# Designing an antibody Fv against a DUF2188 protein

A tryptophan sits in a loop of the target, a DUF2188 domain-containing protein from Paraburkholderia, at a site that also takes in strands and several charged side chains. All structures and binding outcomes here are computed, and none has been tested experimentally.

Target sequence: MTEEQKQTYALDPANKGWIVGWAVVRNSHWDLAGLFPAEEEVEAARSKLAGTYEVRHGSRKLGSNDFIGS

Starting Fv: VH: QVQLVQSGAEVKKPGSSVKVSCKSSGGSFKFNPISWVRQAPGQGLDWMGGIELYDGKTAYAQKFQGRVTISADIFSNTAYMELNSLTSEDTAVYFCARARYFQNFLFMDVWGQGTTVTVSS VL: QSALTQPPAVSGTPGQRVTISCSGSDSNIGSSAVNWYQQFPGTAPKLLIYSNDRRPSVVPDRFSGSKSGTSASLAISGLQSEDEAEYYCAASDPGGLNYVFGGGTQLTVL

Predicted complex (target, then binder):
Amino acid sequence: MTEEQKQTYALDPANKGWIVGWAVVRNSHWDLAGLFPAEEEVEAARSKLAGTYEVRHGSRKLGSNDFIGS
Amino acid sequence: QVQLVQSGAEVKKPGSSVKVSCKSSGGSFKFNPISWVRQAPGQGLDWMGGIELYDGKTAYAQKFQGRVTISADIFSNTAYMELNSLTSEDTAVYFCARARYFQNFLFMDVWGQGTTVTVSS
Amino acid sequence: QSALTQPPAVSGTPGQRVTISCSGSDSNIGSSAVNWYQQFPGTAPKLLIYSNDRRPSVVPDRFSGSKSGTSASLAISGLQSEDEAEYYCAASDPGGLNYVFGGGTQLTVL
Repeated sequence: MTEEQKQTYALDPANKGWIVGWAVVRNSHWDLAGLFPAEEEVEAARSKLAGTYEVRHGSRKLGSNDFIGS
Repeated sequence: QVQLVQSGAEVKKPGSSVKVSCKSSGGSFKFNPISWVRQAPGQGLDWMGGIELYDGKTAYAQKFQGRVTISADIFSNTAYMELNSLTSEDTAVYFCARARYFQNFLFMDVWGQGTTVTVSS
Repeated sequence: QSALTQPPAVSGTPGQRVTISCSGSDSNIGSSAVNWYQQFPGTAPKLLIYSNDRRPSVVPDRFSGSKSGTSASLAISGLQSEDEAEYYCAASDPGGLNYVFGGGTQLTVL
């Protein structure tokens, strides 16, 4: 995790090593396409992808694609 | 900490409807699906349906399709389940549950206290 | 009549390890995540295991879950009298709200 990532994302207080953000996900065939610190940024990113992608708020484990919704 | 508080017990006549409320406090309501599960006396858990609060999408178990309506008011942090055309077989405890996703799979980590609905003549 | 089959009852003695099975099919357990719930009489269910084998921090580590093919199992090691309860497996369809519970298993601690 870079210093800029640490300054941009809140840490998940319930899960050590996880960061909080807004995710662009595809549920039918799981894909975590991106994580963003603000809701405004995630909708812009989602709109550029296929209609099967949607937005979820939650936490991503650093160093993996594990994601848990808040 | 998230808590779910449901409306009080109800006694209903056959053919009527019931609407149970489920108010969320202590968390972010719009991010979490709400599921509804009932349990008849001496029976197991029976999933009825749920709602995605972020976009309002619903799903219902086929057993209840056409009789159940699940809705929510995000301004009051309250979800609702309405069951129509009641019979004595609908006598049960009705639970709401806050769900979360791990990846694309749902689990129910906070449950309401349950609402007893008794259907009798 | 649940799509997920659990034994109606299991029993054990304090200190033992017991397992509760949950049998399904390719269309549920085979393609989904399995969760486990504990329920004491007169109370709401409580989450024990999600995503097959993940345990919330508040749940003691003597509870564990596993999944293989179309079957799942909940294991309870170091059995205690307070573990006497009803246990439900459940399956979550990928990508949505759809959900199904097993028929439940009554655990008796002798």

Numbering is sequential along each chain. Binder residues carry VH or VL, and unprefixed residues are the target's. Each variant is compared with the parent sequence, the best design so far.

## 1. What does VH Y101F do in CDR-H3?

The score is essentially unchanged, so the parent sequence stays. Phenylalanine keeps the packing on R56 and the backbone hydrogen bond with G69, suggesting that the hydroxyl is dispensable. It adds packing on S70, while VH N32 loses its bond there.

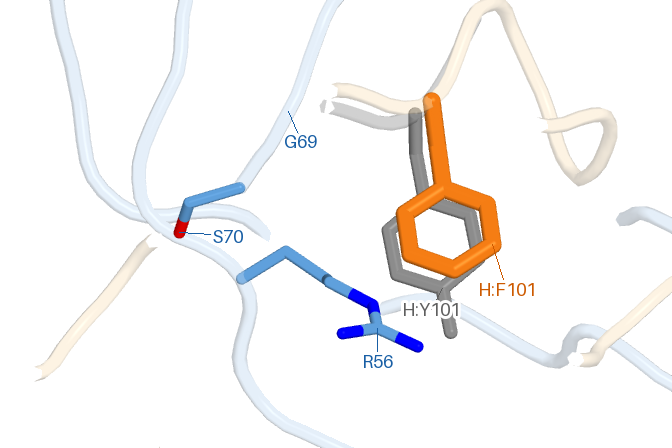
VH Y101F near R56, G69 and S70, with the old side chain gray, the new one orange and target residues blue. Each close-up shows one of several predicted models, with close polar atoms joined by dashes; the text goes by what most predictions agree on, which may be fewer bonds.

## 2. What follows from VH R100N, F102R and Q103L with VL G95R?

Predicted binding is far weaker, and no reliable pose emerges. In the parent sequence, VH R100 and F102 pack on I68, VH Q103 hydrogen-bonds to W30, D66 and F67, and VL G95 grazes N27. Rewriting so much of CDR-H3 plausibly disrupts this network, though no single substitution can be blamed.

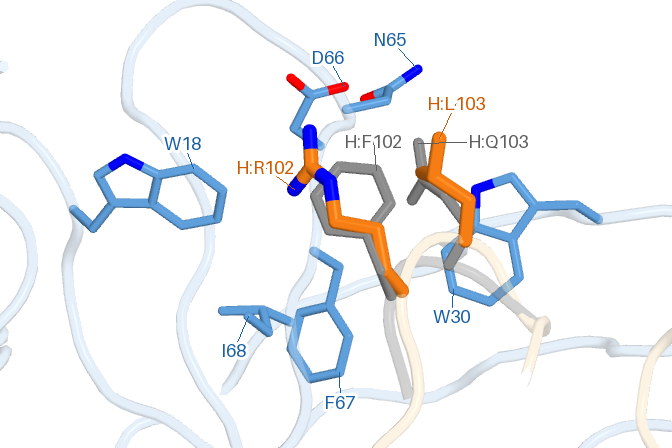
VH Q103L and F102R, overlaid on the parent pose, with W30, D66 and I68.

## 3. How about VH F31R, N32Y and Y101D with VL G95L?

This variant is far inferior by the score, and its placement is uncertain. It removes the rings that pack on W22 and R56 and replaces the asparagine bonded to S70. Aspartate might have paired with R56, but no such benefit is evident in this combination.

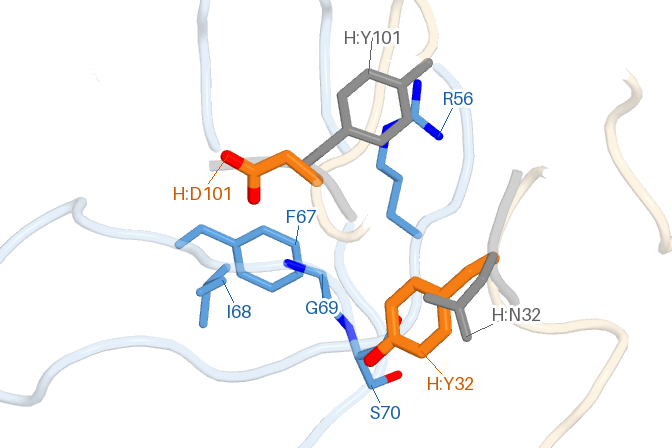
VH Y101D and N32Y, overlaid on the parent pose, with R56, G69 and S70.

## 4. What happens with VH N104V in CDR-H3?

A much weaker binder is expected, with no dependable pose. The asparagine packs on N27 and W30 and hydrogen-bonds to the N27 backbone. Valine is similar in size but branched and nonpolar, so the missing amide may be the cause.

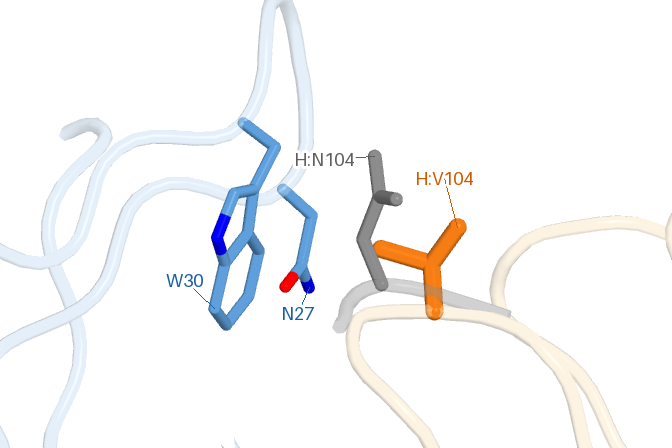
VH N104V beside N27 and W30.

## 5. How does VH Y54W fare in CDR-H2?

Predicted binding is about level, and the parent sequence remains. Tyrosine packs on V55, whereas the larger tryptophan finds no lasting contact. VH D55 is also no longer close to the like-charged E54, so loss and relief may cancel.

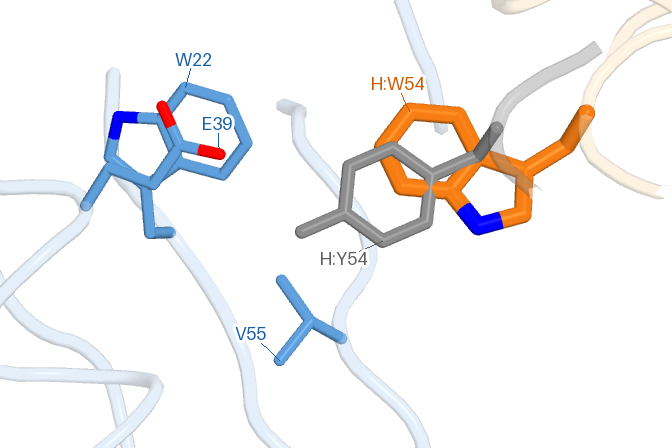
VH Y54W with W22, E39 and V55.

## 6. What of VH Q103G and M108F with VL N52T and N98S?

The variant is predicted to bind more weakly and cannot be placed with confidence. Of these positions, only VH Q103 has steady target contacts. Glycine removes its packing and side-chain hydrogen bonds, a likely cost, although the other substitutions could disturb the loops.

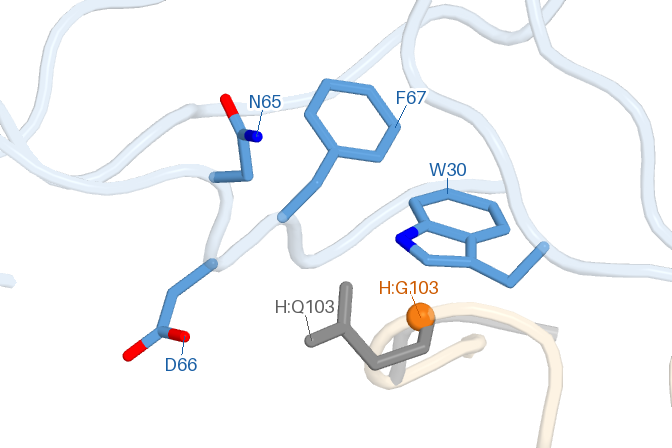
VH Q103G with W30, D66 and F67.

## 7. What do VH F31Y and N32S do in CDR-H1?

The pair is superior by the score and enters the parent sequence. Packing on W22 and the hydrogen bond to S70 disappear, and both new residues merely brush S70. VH P33 now packs on S70 and VH D55 is clear of E54, but these shifts only partly explain the gain.

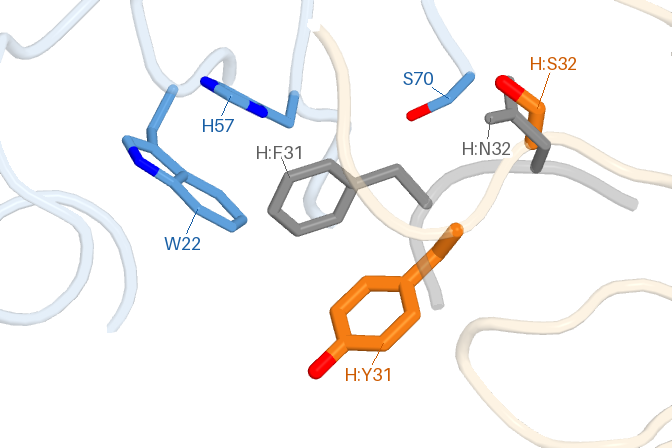
VH F31Y and N32S with W22, H57 and S70.

## 8. What comes of VH Y54L with VL R54H?

Weaker binding is predicted. Neither side chain at VH position 54 holds a contact here, which points to CDR-L2: VL R54 forms a salt bridge with D66, and the shorter, mostly neutral histidine hardly reaches it. VL S57 gains a bond to the A14 backbone, while VH Q103 loses one to the N65 backbone.

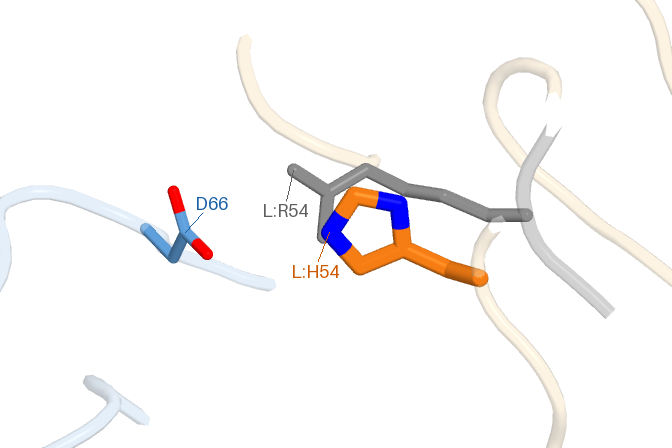
VL R54H beside D66.

## 9. How do VH Y31N and F102E fare?

By the score they are far inferior, and the pose is unresolved. VH Y31 only skims S70, but VH F102 packs on D66 and I68. Glutamate would bring negative charge beside an aspartate and a hydrophobic side chain, making it the likelier culprit.

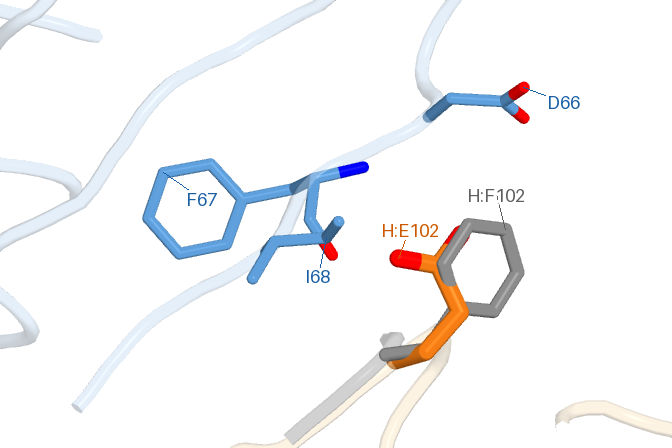
VH F102E, overlaid on the parent pose, with D66, F67 and I68.

## 10. What about VH F29I with N104V?

This is expected to be a much weaker binder, again without a trustworthy pose. VH F29 in CDR-H1 scarcely meets S70. The valine, which gives up the amide bonded to N27, produced a large drop alone in variant 4 and may suffice here.

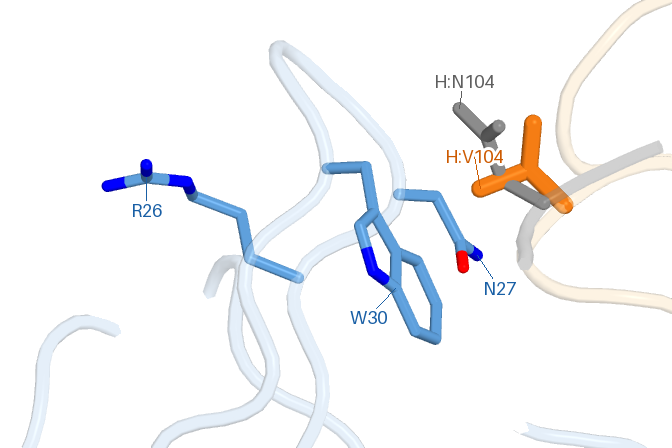
VH N104V with R26, N27 and W30.

## 11. What does VH F29L do?

It is inferior by the score. The faint touch on S70 vanishes, VH E52 lies near the like-charged E54, and VH Q103 loses its bond to the N65 backbone. The smaller side chain may act indirectly, by reshaping CDR-H1.

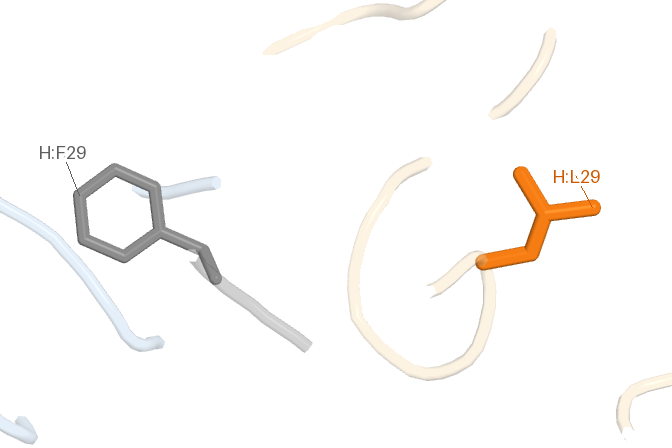
VH F29L, with the parent overlaid on the new pose and no target residue close enough to draw.

## 12. What is the effect of VH Q103N?

Predicted binding hardly moves, and the substitution is not kept. The shorter amide retains packing on W30 and bonds to the F67 backbone, but loses hydrogen bonds to W30 and N65. Elsewhere, VH Y54 gains a bond to E43, VH D55 nears E54, and VH R100 leaves I68.

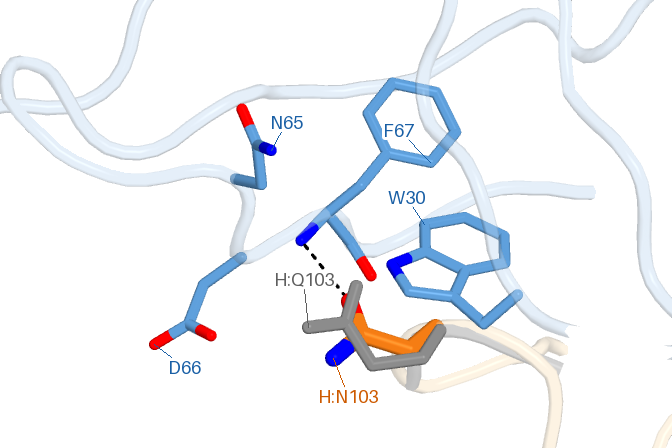
VH Q103N with W30, N65 and F67.

## 13. What if VH F29L and Q103N join VL I29L and Y99T?

Tighter binding is predicted, and all four are carried forward. VH N103 holds W30 and F67, while the other three positions make no steady contact. VH Y31 now packs on H57 and S70, and VH S32 bonds to the S70 backbone as VH P33 withdraws. Neither VH substitution helped alone, so the gain may come from the VL changes or from the combination.

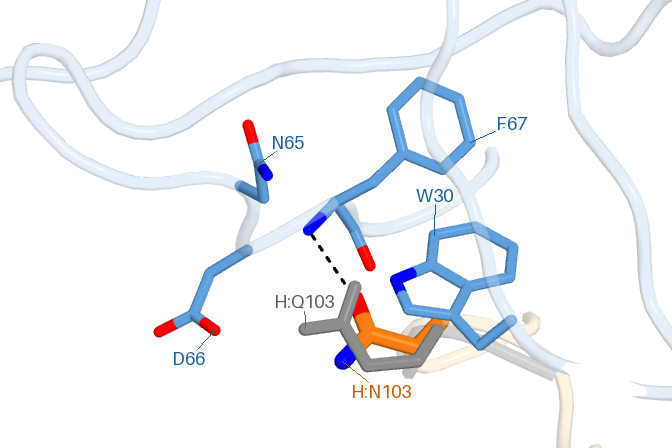
VH Q103N with W30, D66 and F67.

## 14. How does VH F102I fare?

The model predicts far weaker binding. The ring packs on D66, whereas isoleucine only grazes F67 and I68. VH Y31 shifts from S70 toward E39, V55 and R56, and VH Y54 loses W22 and E39. Hydrophobicity alone seems insufficient; the flat ring may help seat the whole Fv.

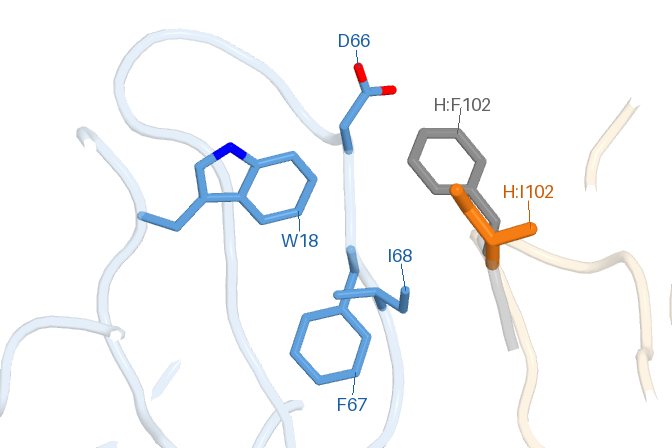
VH F102I with D66, F67 and I68.

## 15. What follows from VH Y101H and N103L?

The variant is much inferior by the score, with no settled pose. Histidine offers R56 a smaller, more polar ring, and leucine cannot make the amide's hydrogen bond to the F67 backbone. Either could account for the drop.

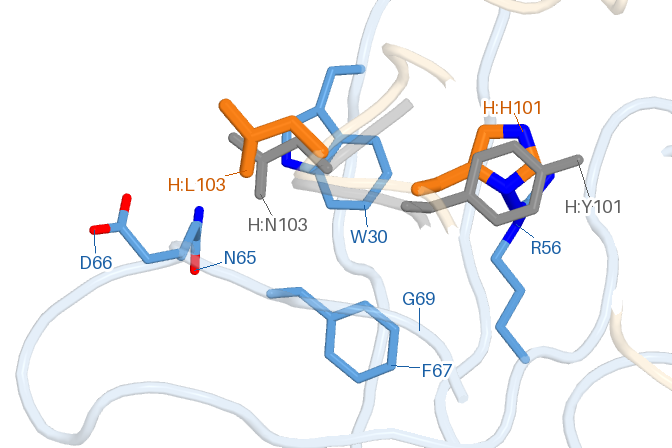
VH Y101H and N103L with W30, R56, F67 and G69.

## 16. What does VH D55S do in CDR-H2?

A stronger binder is expected, and it becomes the parent sequence. The aspartate lies close to E54, and neutral serine makes no steady contact. The benefit most likely comes from removing repulsion.

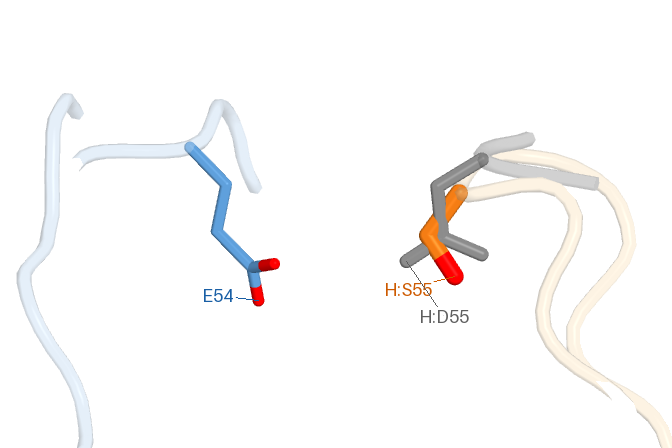
VH D55S near E54.

## 17. What of VH Y31H, K57D and F107L with VL R54I?

Together they are predicted to bind far more weakly. Salt bridges from VH K57 to E54 and from VL R54 to D66 vanish, and the smaller residues at VH positions 31 and 107 give up packing on H57, S70 and I68. VH Y54 trades E39 for contacts with E54 and the V55 backbone. These losses apparently outweigh removing the lysine's charge from beside R56.

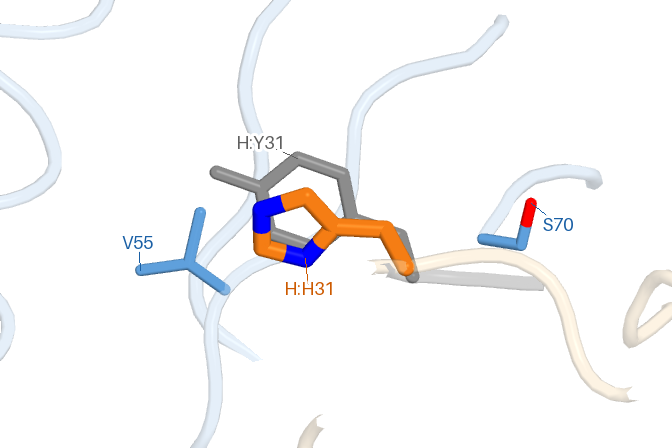
VH Y31H with V55 and S70, the parent overlaid on the new pose.

## 18. What happens with VH Y54E and N103G?

The result is far inferior by the score. Tyrosine hydrogen-bonds to E39 and packs on E39 and V55, while glutamate puts like charge beside E39. Glycine keeps only the backbone pairing with F67 and loses W30. Both probably hurt, despite a new salt bridge from VH E52 to R56.

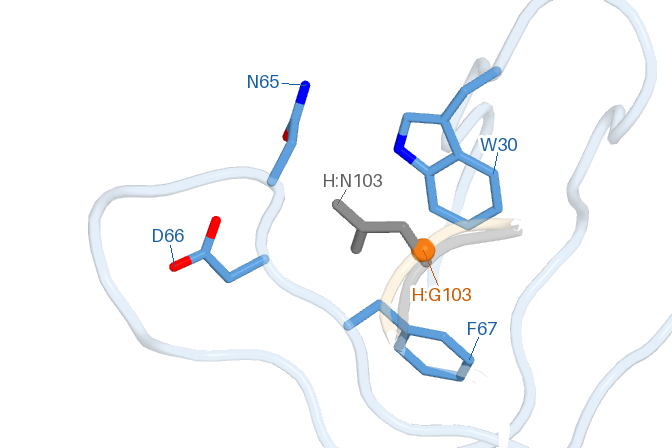
VH N103G with W30 and F67.

## The final design and the site's preferences

Variant 16 is the best overall, with a confidently modeled interface and much tighter predicted binding than the start. It carries VH F29L, F31Y, N32S, D55S and Q103N, plus VL I29L and Y99T.

Final Fv: VH: QVQLVQSGAEVKKPGSSVKVSCKSSGGSLKYSPISWVRQAPGQGLDWMGGIELYSGKTAYAQKFQGRVTISADIFSNTAYMELNSLTSEDTAVYFCARARYFNNFLFMDVWGQGTTVTVSS VL: QSALTQPPAVSGTPGQRVTISCSGSDSNLGSSAVNWYQQFPGTAPKLLIYSNDRRPSVVPDRFSGSKSGTSASLAISGLQSEDEAEYYCAASDPGGLNTVFGGGTQLTVL

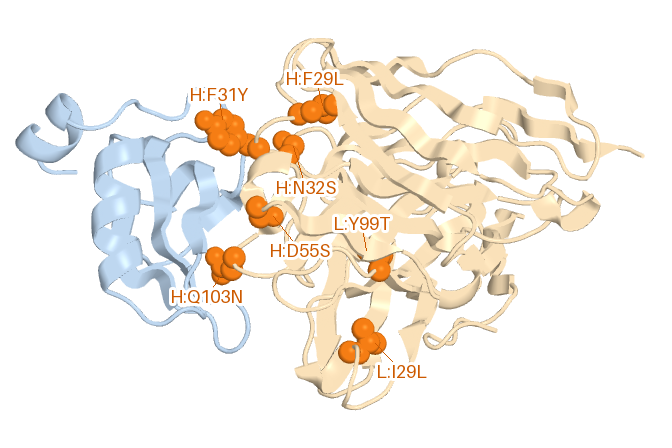
The final complex, target pale blue and binder pale orange, with side chains that differ from the start as orange spheres.

The predictions favor an interface centered on CDR-H3, whose backbone pairs with F67 and G69. They favor tyrosine or phenylalanine at VH 101 against R56, phenylalanine at VH 102 against D66, and amides at VH 103 and 104 beside W30. VH R100 and F107 cover I68, though neither was tested alone.

Around this core, the best model has VH Y31 and S32 at S70, VH Y54 at E39, and positive VH K57 and VL R54 facing E54 and D66. The predictions argue against aliphatic replacements at VH 102 to 104, glycine at VH 103, and acidic side chains near E39, E54 or D66, with the clearest evidence from the single substitutions at VH 55, 102 and 104.